Researcher: The target is a cupin domain-containing protein from Microbacteriaceae, possibly a single domain of it: MVMVRPALRRFAVADAEIFRGQVLVSPIVGRDDVDSVLMSEVTFTSGARTVWHRHAQEQILVITKGSGIVADRTTEHTVEKGDVVVVPAGDEHWHGAPEGSTMSHLAVLLSTETTLLDEVGQ

The starting nanobody, numbered sequentially along its chain, is: QVQLQESGGGLVQPGGSLRLSCAASGDISRLHSVGWYRQAPGHQRELVAVKFSGGITKYTESVKGRFTISRDNARKMVYLQMNSLKPEDTAVYYCNALLPVRGYMTPQVREYWGQGTQVTVSS

The predicted pose of the binder on its target:
Amino acid sequence: MVMVRPALRRFAVADAEIFRGQVLVSPIVGRDDVDSVLMSEVTFTSGARTVWHRHAQEQILVITKGSGIVADRTTEHTVEKGDVVVVPAGDEHWHGAPEGSTMSHLAVLLSTETTLLDEVGQ
Amino acid sequence: QVQLQESGGGLVQPGGSLRLSCAASGDISRLHSVGWYRQAPGHQRELVAVKFSGGITKYTESVKGRFTISRDNARKMVYLQMNSLKPEDTAVYYCNALLPVRGYMTPQVREYWGQGTQVTVSS
């Protein structure tokens, strides 16, 4: 059994290819703790977002602070603290914060690959 | 950036053989996977064969024992050797590659496709 305490978590500015704009990340449950299920907290600052992407397995997002957007190819959903989003395996989606907003969410997903797709907008 | 160009398709008799080639830009030894997919008219594109960087290969059941995926890193080529061809193998064949990119938490890849090459198996 592994206990992860909130006061011990560290946030860093992300530089991964999936992100656009300033995004802060904090791993919560990583490969050192578990074999398959991963968890992190992600904060999107004003205008920050992901590119379009898909996961090989389901992803769960739990909105913890602020408000933002989670979108698939059909619909953009406004999300707020307490909302839970289930992204099915293979579904193309993006998430982020519009201009003037900040949004944080937990991301829970399996340690399988993520495929990056096109830019949002344009 | 990875660009893929297929060649080697054509018309062949049942029981015949073809070798498909896929020329890749860049060093293919760094790809997460290389693979072949096919699409017949009125059907969805389906996996035929995939070769992962760790050496594991996977084939769809209908081609096991008949098709072999291989790669030549020095020539930057991916091959699909197709033996004992059947009319049901008729399709457009696509080369596919997944390139690792700088990620967070999970492995992250970009996906690339060739333009496709037609294989027709007919008497």
């Amino acid at each position: 059994m592994v206990m992860v305490r909130p006061a011990l978590r560290r946030f860093a500015v992300a530089d991964a290819e999936i992100f656009r704009g300033q995004v802060l990340v904090s791993p919560i449950v990583g490969r050192d703790d578990v074999d398959s299920v991963l968890m992190s907290e992600v904060t999107f600052t004003s205008g920050a977002r992901t590119v379009w992407h898909r996961h090989a397995q389901e992803q769960i997002l739990v909105i913890t602070k602020g408000s933002g957007i989670v979108a698939d190819r059909t619909t953009e959903h406004t999300v707020e603290k307490g909302d839970v989003v289930v992204v099915p395996a293979g579904d193309e989606h993006w998430h982020g914060a519009p201009e003037g907003s900040t949004m944080s969410h937990l991301a829970v997903l399996l340690s399988t690959e993520t495929t990056l797709l096109d830019e949002v907008g344009q | 950036q990875v660009q893929l160009q297929e060649s080697g398709g054509g018309l062949v008799q049942p029981g015949g053989s073809l070798r498909l080639s896929c020329a890749a830009s860049g060093d293919i030894s760094r790809l997460h996977s290389v693979g072949w997919y096919r699409q017949a008219p009125g059907h969805q594109r389906e996996l035929v064969a995939v070769k992962f960087s760790g050496g594991i290969t996977k084939y769809t059941e209908s081609v096991k024992g008949r098709f072999t995926i291989s790669r030549d890193n020095a020539r930057k080529m991916v091959y699909l050797q197709m033996n004992s061809l059947k009319p049901e193998d008729t399709a457009v064949y696509y080369c596919n590659a997944l390139l690792p990119v700088r990620g967070y938490m999970t492995p992250q890849v970009r996906e690339y496709w060739g333009q496709g090459t037609q294989v027709t198996v007919s008497s």

Modeller: All the structures and binding effects here are computed, and none is measured.

Researcher: Take R102L/Y104K/E111D, in the binder's CDR3. R102 and E111 form salt bridges with target D15 and R54, while Y104 rests against target V25 and S40.

Modeller: Relative to the starting design, our reference, this is predicted to impair binding severely. No reliable pose emerges. Leucine cannot pair with D15, lysine puts a charge where a ring packed, and aspartate has a shorter reach toward R54. Any of these could contribute.

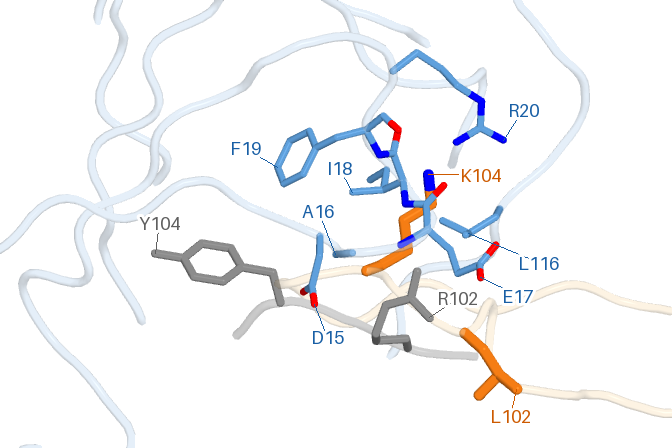
Y104K and R102L laid onto the reference pose near target D15, E17 and F19, with old side chains gray, new ones orange and target residues blue. In every panel, a dashed line is a polar contact in that particular model; some don't hold up in repeat predictions, and the text doesn't count them.

Researcher: What about R102D/T106M/E111Y? Besides the two salt bridges, this involves T106, which touches target L109 and S111 and hydrogen-bonds to T114.

Modeller: Predicted affinity decreases sharply, and the model cannot place the binder with confidence. Aspartate may repel target D15, tyrosine has no charge to offer R54, and methionine lacks threonine's hydroxyl.

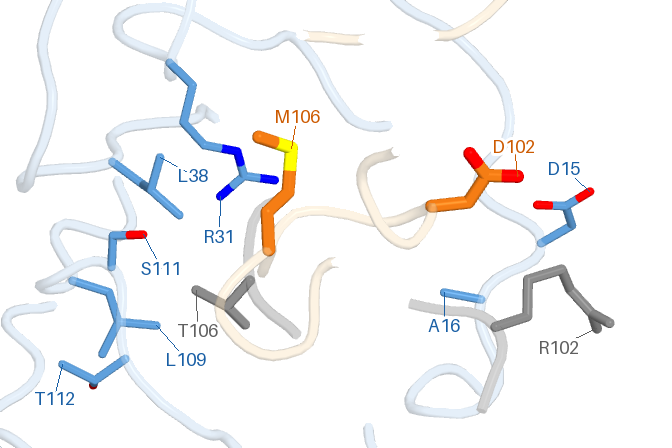
T106M and R102D with target D15, L109 and S111.

Researcher: Consider L98K/T106V/R110Y. L98 grazes target E113, and T106 has its hydrogen bond to T114. R110 lies against target L116 and bonds to the L117 backbone, close to the like-charged R20.

Modeller: Predicted binding is about unchanged, so the reference stays. K98 forms a salt bridge with target E113, and Y110 hydrogen-bonds to E17 while still touching L116. V106 keeps the packing but loses the hydrogen bond, and binder Q108 loses contact with T114. Gains and losses may cancel.

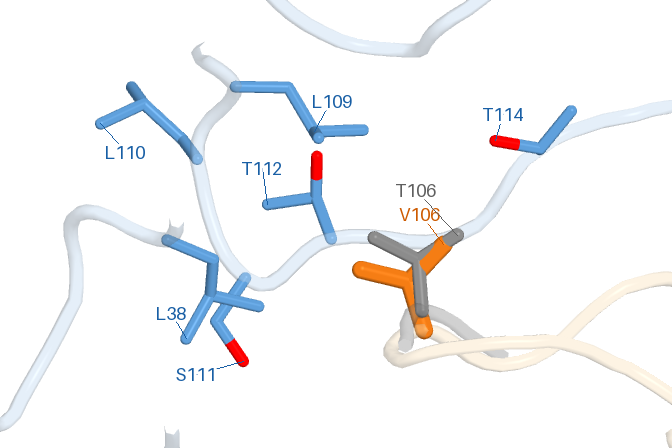
T106V with target L109, S111 and T114.

Researcher: And Y104E/P107N? Y104 covers target V25 and S40, while P107 touches target E113 and pairs with the backbone of T114.

Modeller: The calculation strongly disfavors it and finds no dependable pose. A carboxylate probably suits the nonpolar V25 poorly, though asparagine's part cannot be separated out.

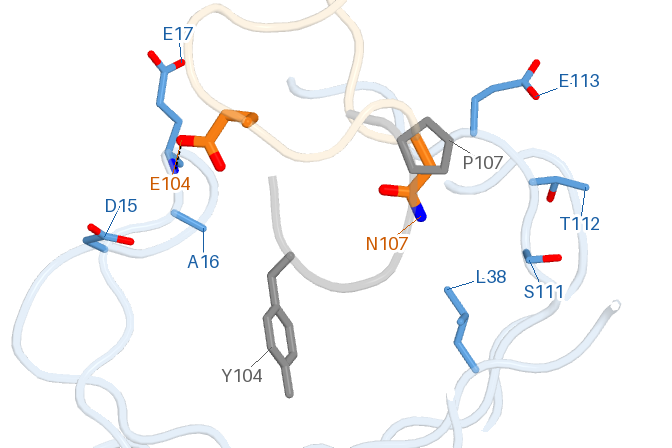
P107N and Y104E with target D15, E17 and E113.

Researcher: How does H32R/R102W fare? H32, in CDR1, hydrogen-bonds to target E113. R102 pairs with target D15 and makes a backbone hydrogen bond with E17.

Modeller: It is about as likely to bind as the reference, by the model, and is not kept. R32 forms a salt bridge with target E113. W102 gives up the one with D15, but hydrogen-bonds to it, packs against D15 and A16, and keeps the E17 backbone bond. Arginine at 102 thus seems replaceable, at least alongside R32.

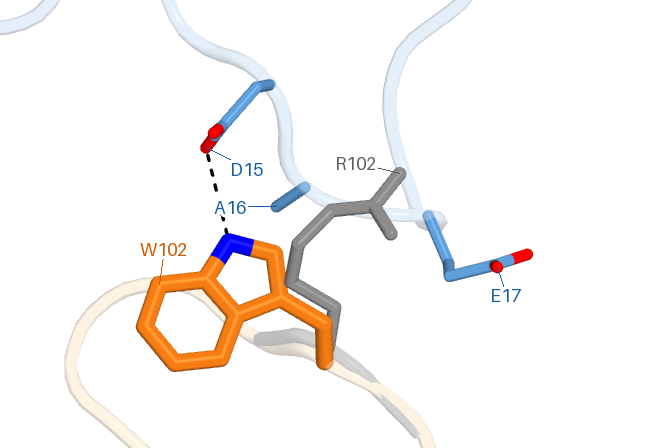
R102W with target D15, A16 and E17.

Researcher: Next is L98W/R102T/Y104L. The old residues brush target E113, pair with D15, and cover V25 and S40, respectively.

Modeller: This is predicted to diminish binding greatly, with no trustworthy pose. Leucine is nonpolar but lacks tyrosine's flat ring, threonine may fall short of target D15, and tryptophan adds considerable bulk.

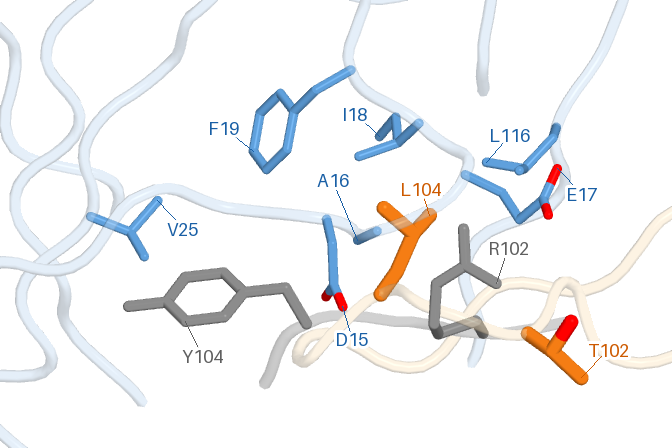
Y104L and R102T laid onto the reference pose near target D15, F19 and V25.

Researcher: What happens with R102E/P107I/E111M? R102 and E111 hold the salt bridges to target D15 and R54, and P107 sits against target E113.

Modeller: The variant is far less likely to bind, by the model, and its position is unresolved. Neither salt bridge is possible now, and glutamate at 102 would face the target's acidic D15 and E17, a plausible source of repulsion.

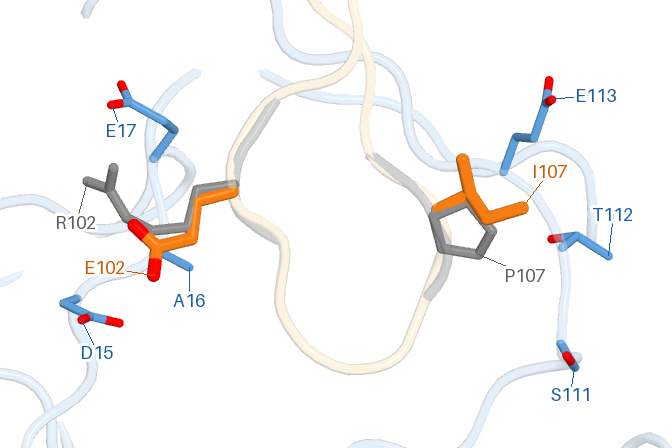
R102E and P107I with target D15, E17 and E113.

Researcher: Take G103K/Y104D/V109L. G103 skims target A16, and Y104 lies on V25 and S40. V109 touches target T115 and makes backbone hydrogen bonds with T114 and L116.

Modeller: Predicted affinity falls steeply, and no convincing pose remains. Aspartate is a small, charged substitute for a packing ring. Leucine also favors strand geometry less than valine does, which might weaken the backbone pairing.

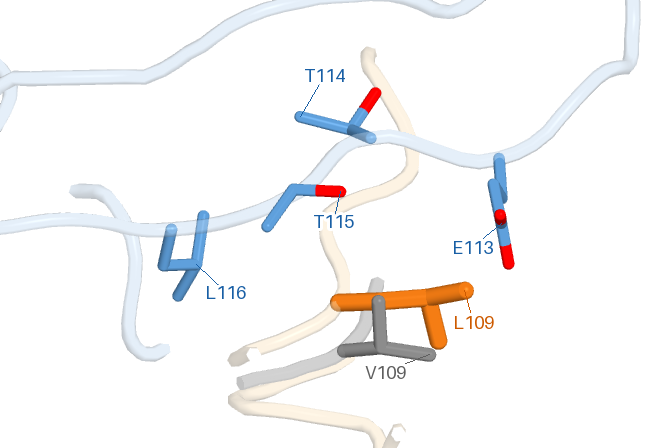
V109L laid onto the reference pose beside target T114, T115 and L116.

Researcher: What about P107R/Q108M? P107 touches target E113 and bonds to the T114 backbone, and Q108 lies against target I18 and T114.

Modeller: The pair is predicted to improve binding and becomes the reference. M108 keeps both contacts and adds target L116, although binder R110 loses its packing there. R107 retains the backbone bond but no longer packs against E113. Methionine plausibly suits the nonpolar I18 and L116 better than glutamine, but neither substitution is tested alone.

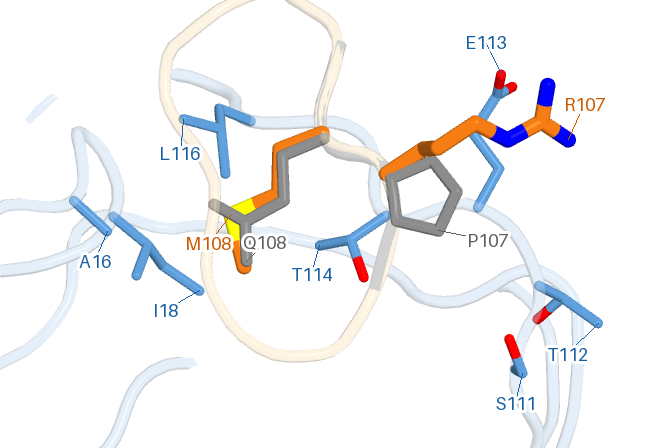
Q108M and P107R with target I18, T114 and L116.

Researcher: From there, consider L98I/G103Y/Y104H. L98 and G103 only graze target E113 and A16, while Y104 now contacts target F19, V25 and S40.

Modeller: It is heavily disfavored by the calculation, which cannot settle on a pose. Histidine is aromatic but smaller and more polar than tyrosine, so it may cover this patch poorly. A bulky ring at 103 could also distort the loop.

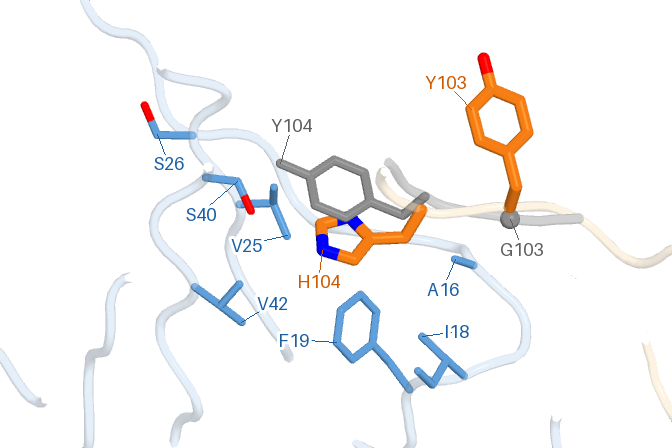
Y104H and G103Y with target A16, F19, V25 and S40.

Researcher: And L31V/G54D/M108E? Binder L31 in CDR1 and G54 in CDR2 have no lasting target contacts. M108 touches target I18, T114 and L116.

Modeller: A large decrease in affinity is predicted. V31 and D54 make no steady contact either. E108 still meets target I18 and T114 but loses L116, and binder Y104 trades S40 for A16, I18 and V42. Placing a charge against nonpolar side chains is the likeliest cost, though not an isolated one.

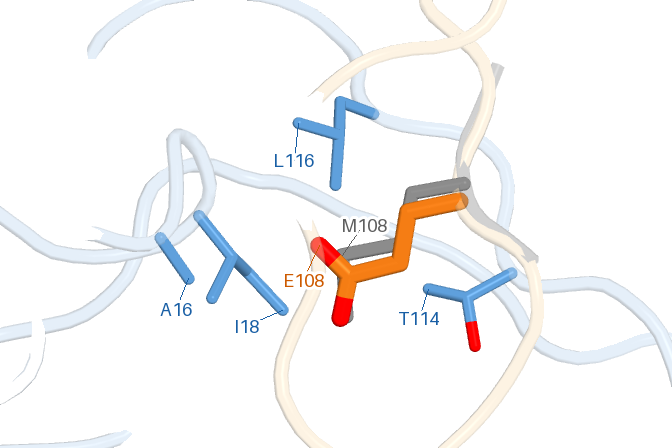
M108E with target I18, T114 and L116.

Researcher: How about R102N/Y104N? In this reference, R102 forms salt bridges with target D15 and E17, and Y104 covers F19, V25 and S40.

Modeller: These are predicted to impair binding substantially. N102 hydrogen-bonds to target D15 and keeps the E17 backbone bond, but the salt bridges go. N104 only brushes A16. Hydrogen bonds apparently do not make up for losing both the charge pairing and the ring's packing.

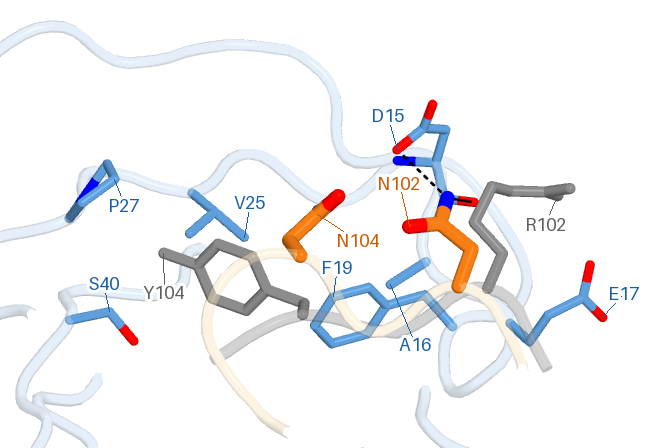
R102N and Y104N with target D15, E17, F19 and V25.

Researcher: Take L31I/H32K/G103M. L31 has no steady partner, while H32 and G103 make only glancing contact with target E113 and A16.

Modeller: This variant is predicted to boost binding and takes over as the reference. K32 forms a salt bridge with target E113, M103 packs against target R31, and I31 stays clear. Binder R110 regains L116, while V101 loses it and R102 loses its E17 backbone bond. Either new side-chain contact may help, but the earlier variants bridging to E113 were neutral, so that bridge is no guarantee.

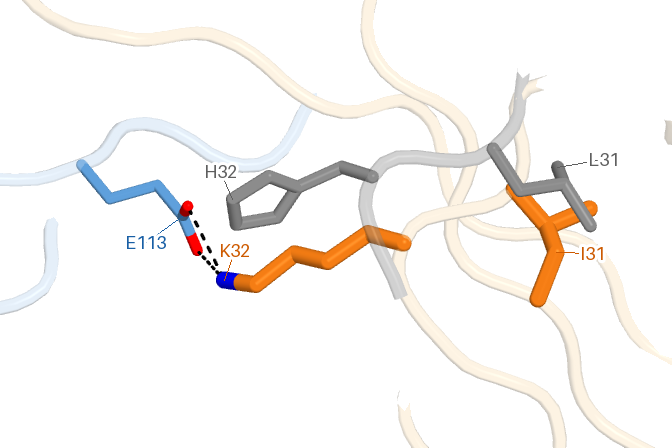
H32K and L31I with target E113.

Researcher: What does K32S/R102T do? The old residues form salt bridges with target E113 and D15, respectively.

Modeller: The model makes binding much less likely and gives no credible pose. Short, neutral side chains replace both long, positive ones, presumably releasing the hold on two acidic sites at once.

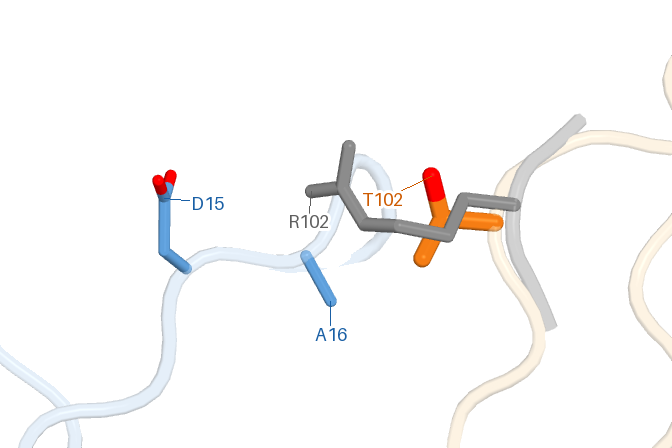
R102T with target D15 and A16.

Researcher: Consider F52Y/S53G/I56T, in CDR2. None of the old residues touches the target consistently.

Modeller: Predicted affinity increases, and this becomes the reference. The new residues make no steady target contact either, so the contacts do not explain the gain. An effect on the binder's own loop shape is conceivable.

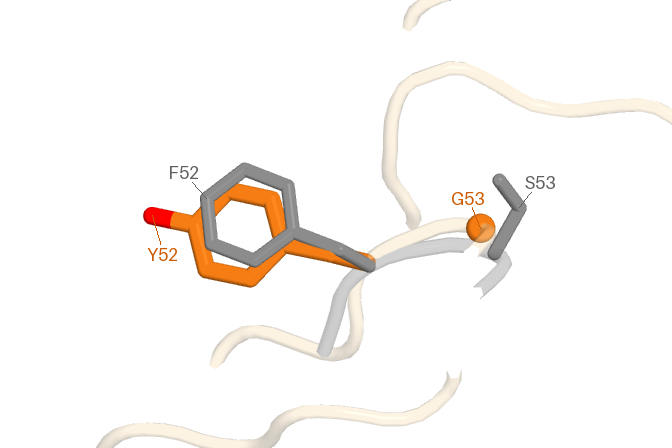
F52Y and S53G, with no target residue near enough to be drawn.

Researcher: What about Y104M/M105Y/R110W? Y104 now contacts target A16, I18, F19 and V25, and M105 contacts L38, M39, S40 and L109. R110 touches target L116, near R20.

Modeller: The calculation disfavors it by a wide margin. The pose shifts, and neither M104 nor Y105 keeps a steady contact. W110 reaches target E17, V51 and L116, but binder R102 loses its salt bridge to D15 and T106 its hydrogen bond to T114. The nonpolar patches seem to need particular shapes in particular places.

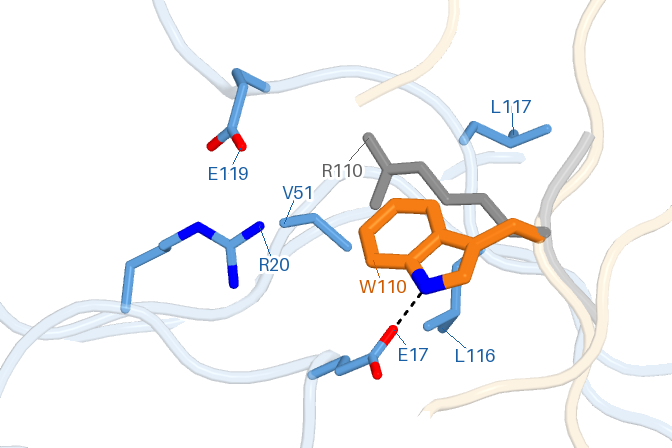
R110W with target E17, R20, V51 and L116.

Researcher: And R102K/Y104D/V109Y? R102 pairs with target D15, and Y104 covers A16, I18, F19 and V25. V109 touches target E113 and T115 and bonds to the backbone of T114 and L116.

Modeller: This is predicted to diminish binding markedly. K102 keeps the salt bridge and Y109 the backbone bonds, but D104 touches only target A16. Y109 loses target T115, and binder M108 loses L116. With those polar links intact, lost packing is the likelier cause.

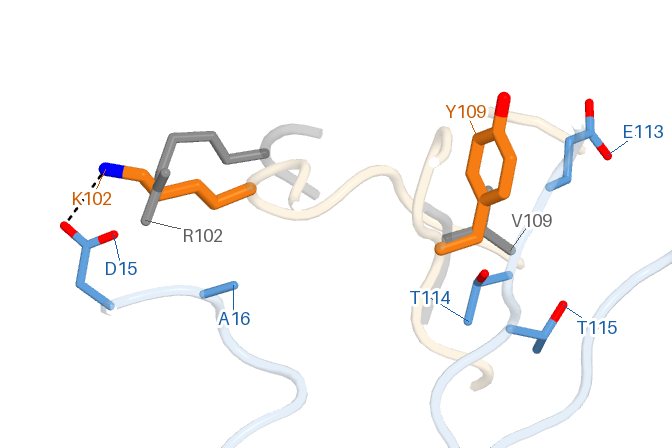
V109Y and R102K with target D15, E113, T114 and T115.

Researcher: Which design is best overall?

Modeller: The one combining P107R/Q108M, L31I/H32K/G103M and F52Y/S53G/I56T. It is predicted to bind far better than the start, with moderate confidence in the interface. Its sequence is: QVQLQESGGGLVQPGGSLRLSCAASGDISRIKSVGWYRQAPGHQRELVAVKYGGGTTKYTESVKGRFTISRDNARKMVYLQMNSLKPEDTAVYYCNALLPVRMYMTRMVREYWGQGTQVTVSS

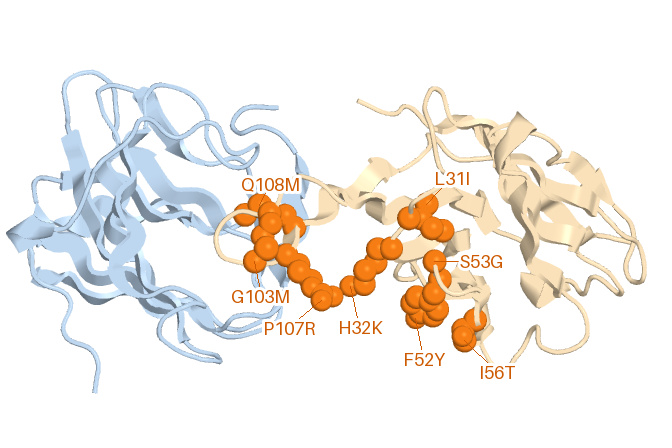
The whole final complex, with the target pale blue, the binder pale orange and side chains that differ from the start as orange spheres.

Researcher: What does this target want from a binder?

Modeller: The predictions favor a CDR3 whose residues 107, 109 and 111 pair backbone to backbone with target T112, T114 and L116. Around that, they favor nonpolar packing: tyrosine at 104 on target I18, F19 and V25, methionine at 105 on L38 and L109, and methionine at 108 on I18 and L116. Every variant replacing Y104 is predicted to be far worse, though each also changes something else.

They also favor complementary charges, with binder K32 facing target E113, R102 facing D15 and E111 facing R54, although tryptophan at 102 is tolerated in one combination. They argue against acids at 102, charged or small polar side chains at 104, a charge at 108, and giving up two salt bridges at once.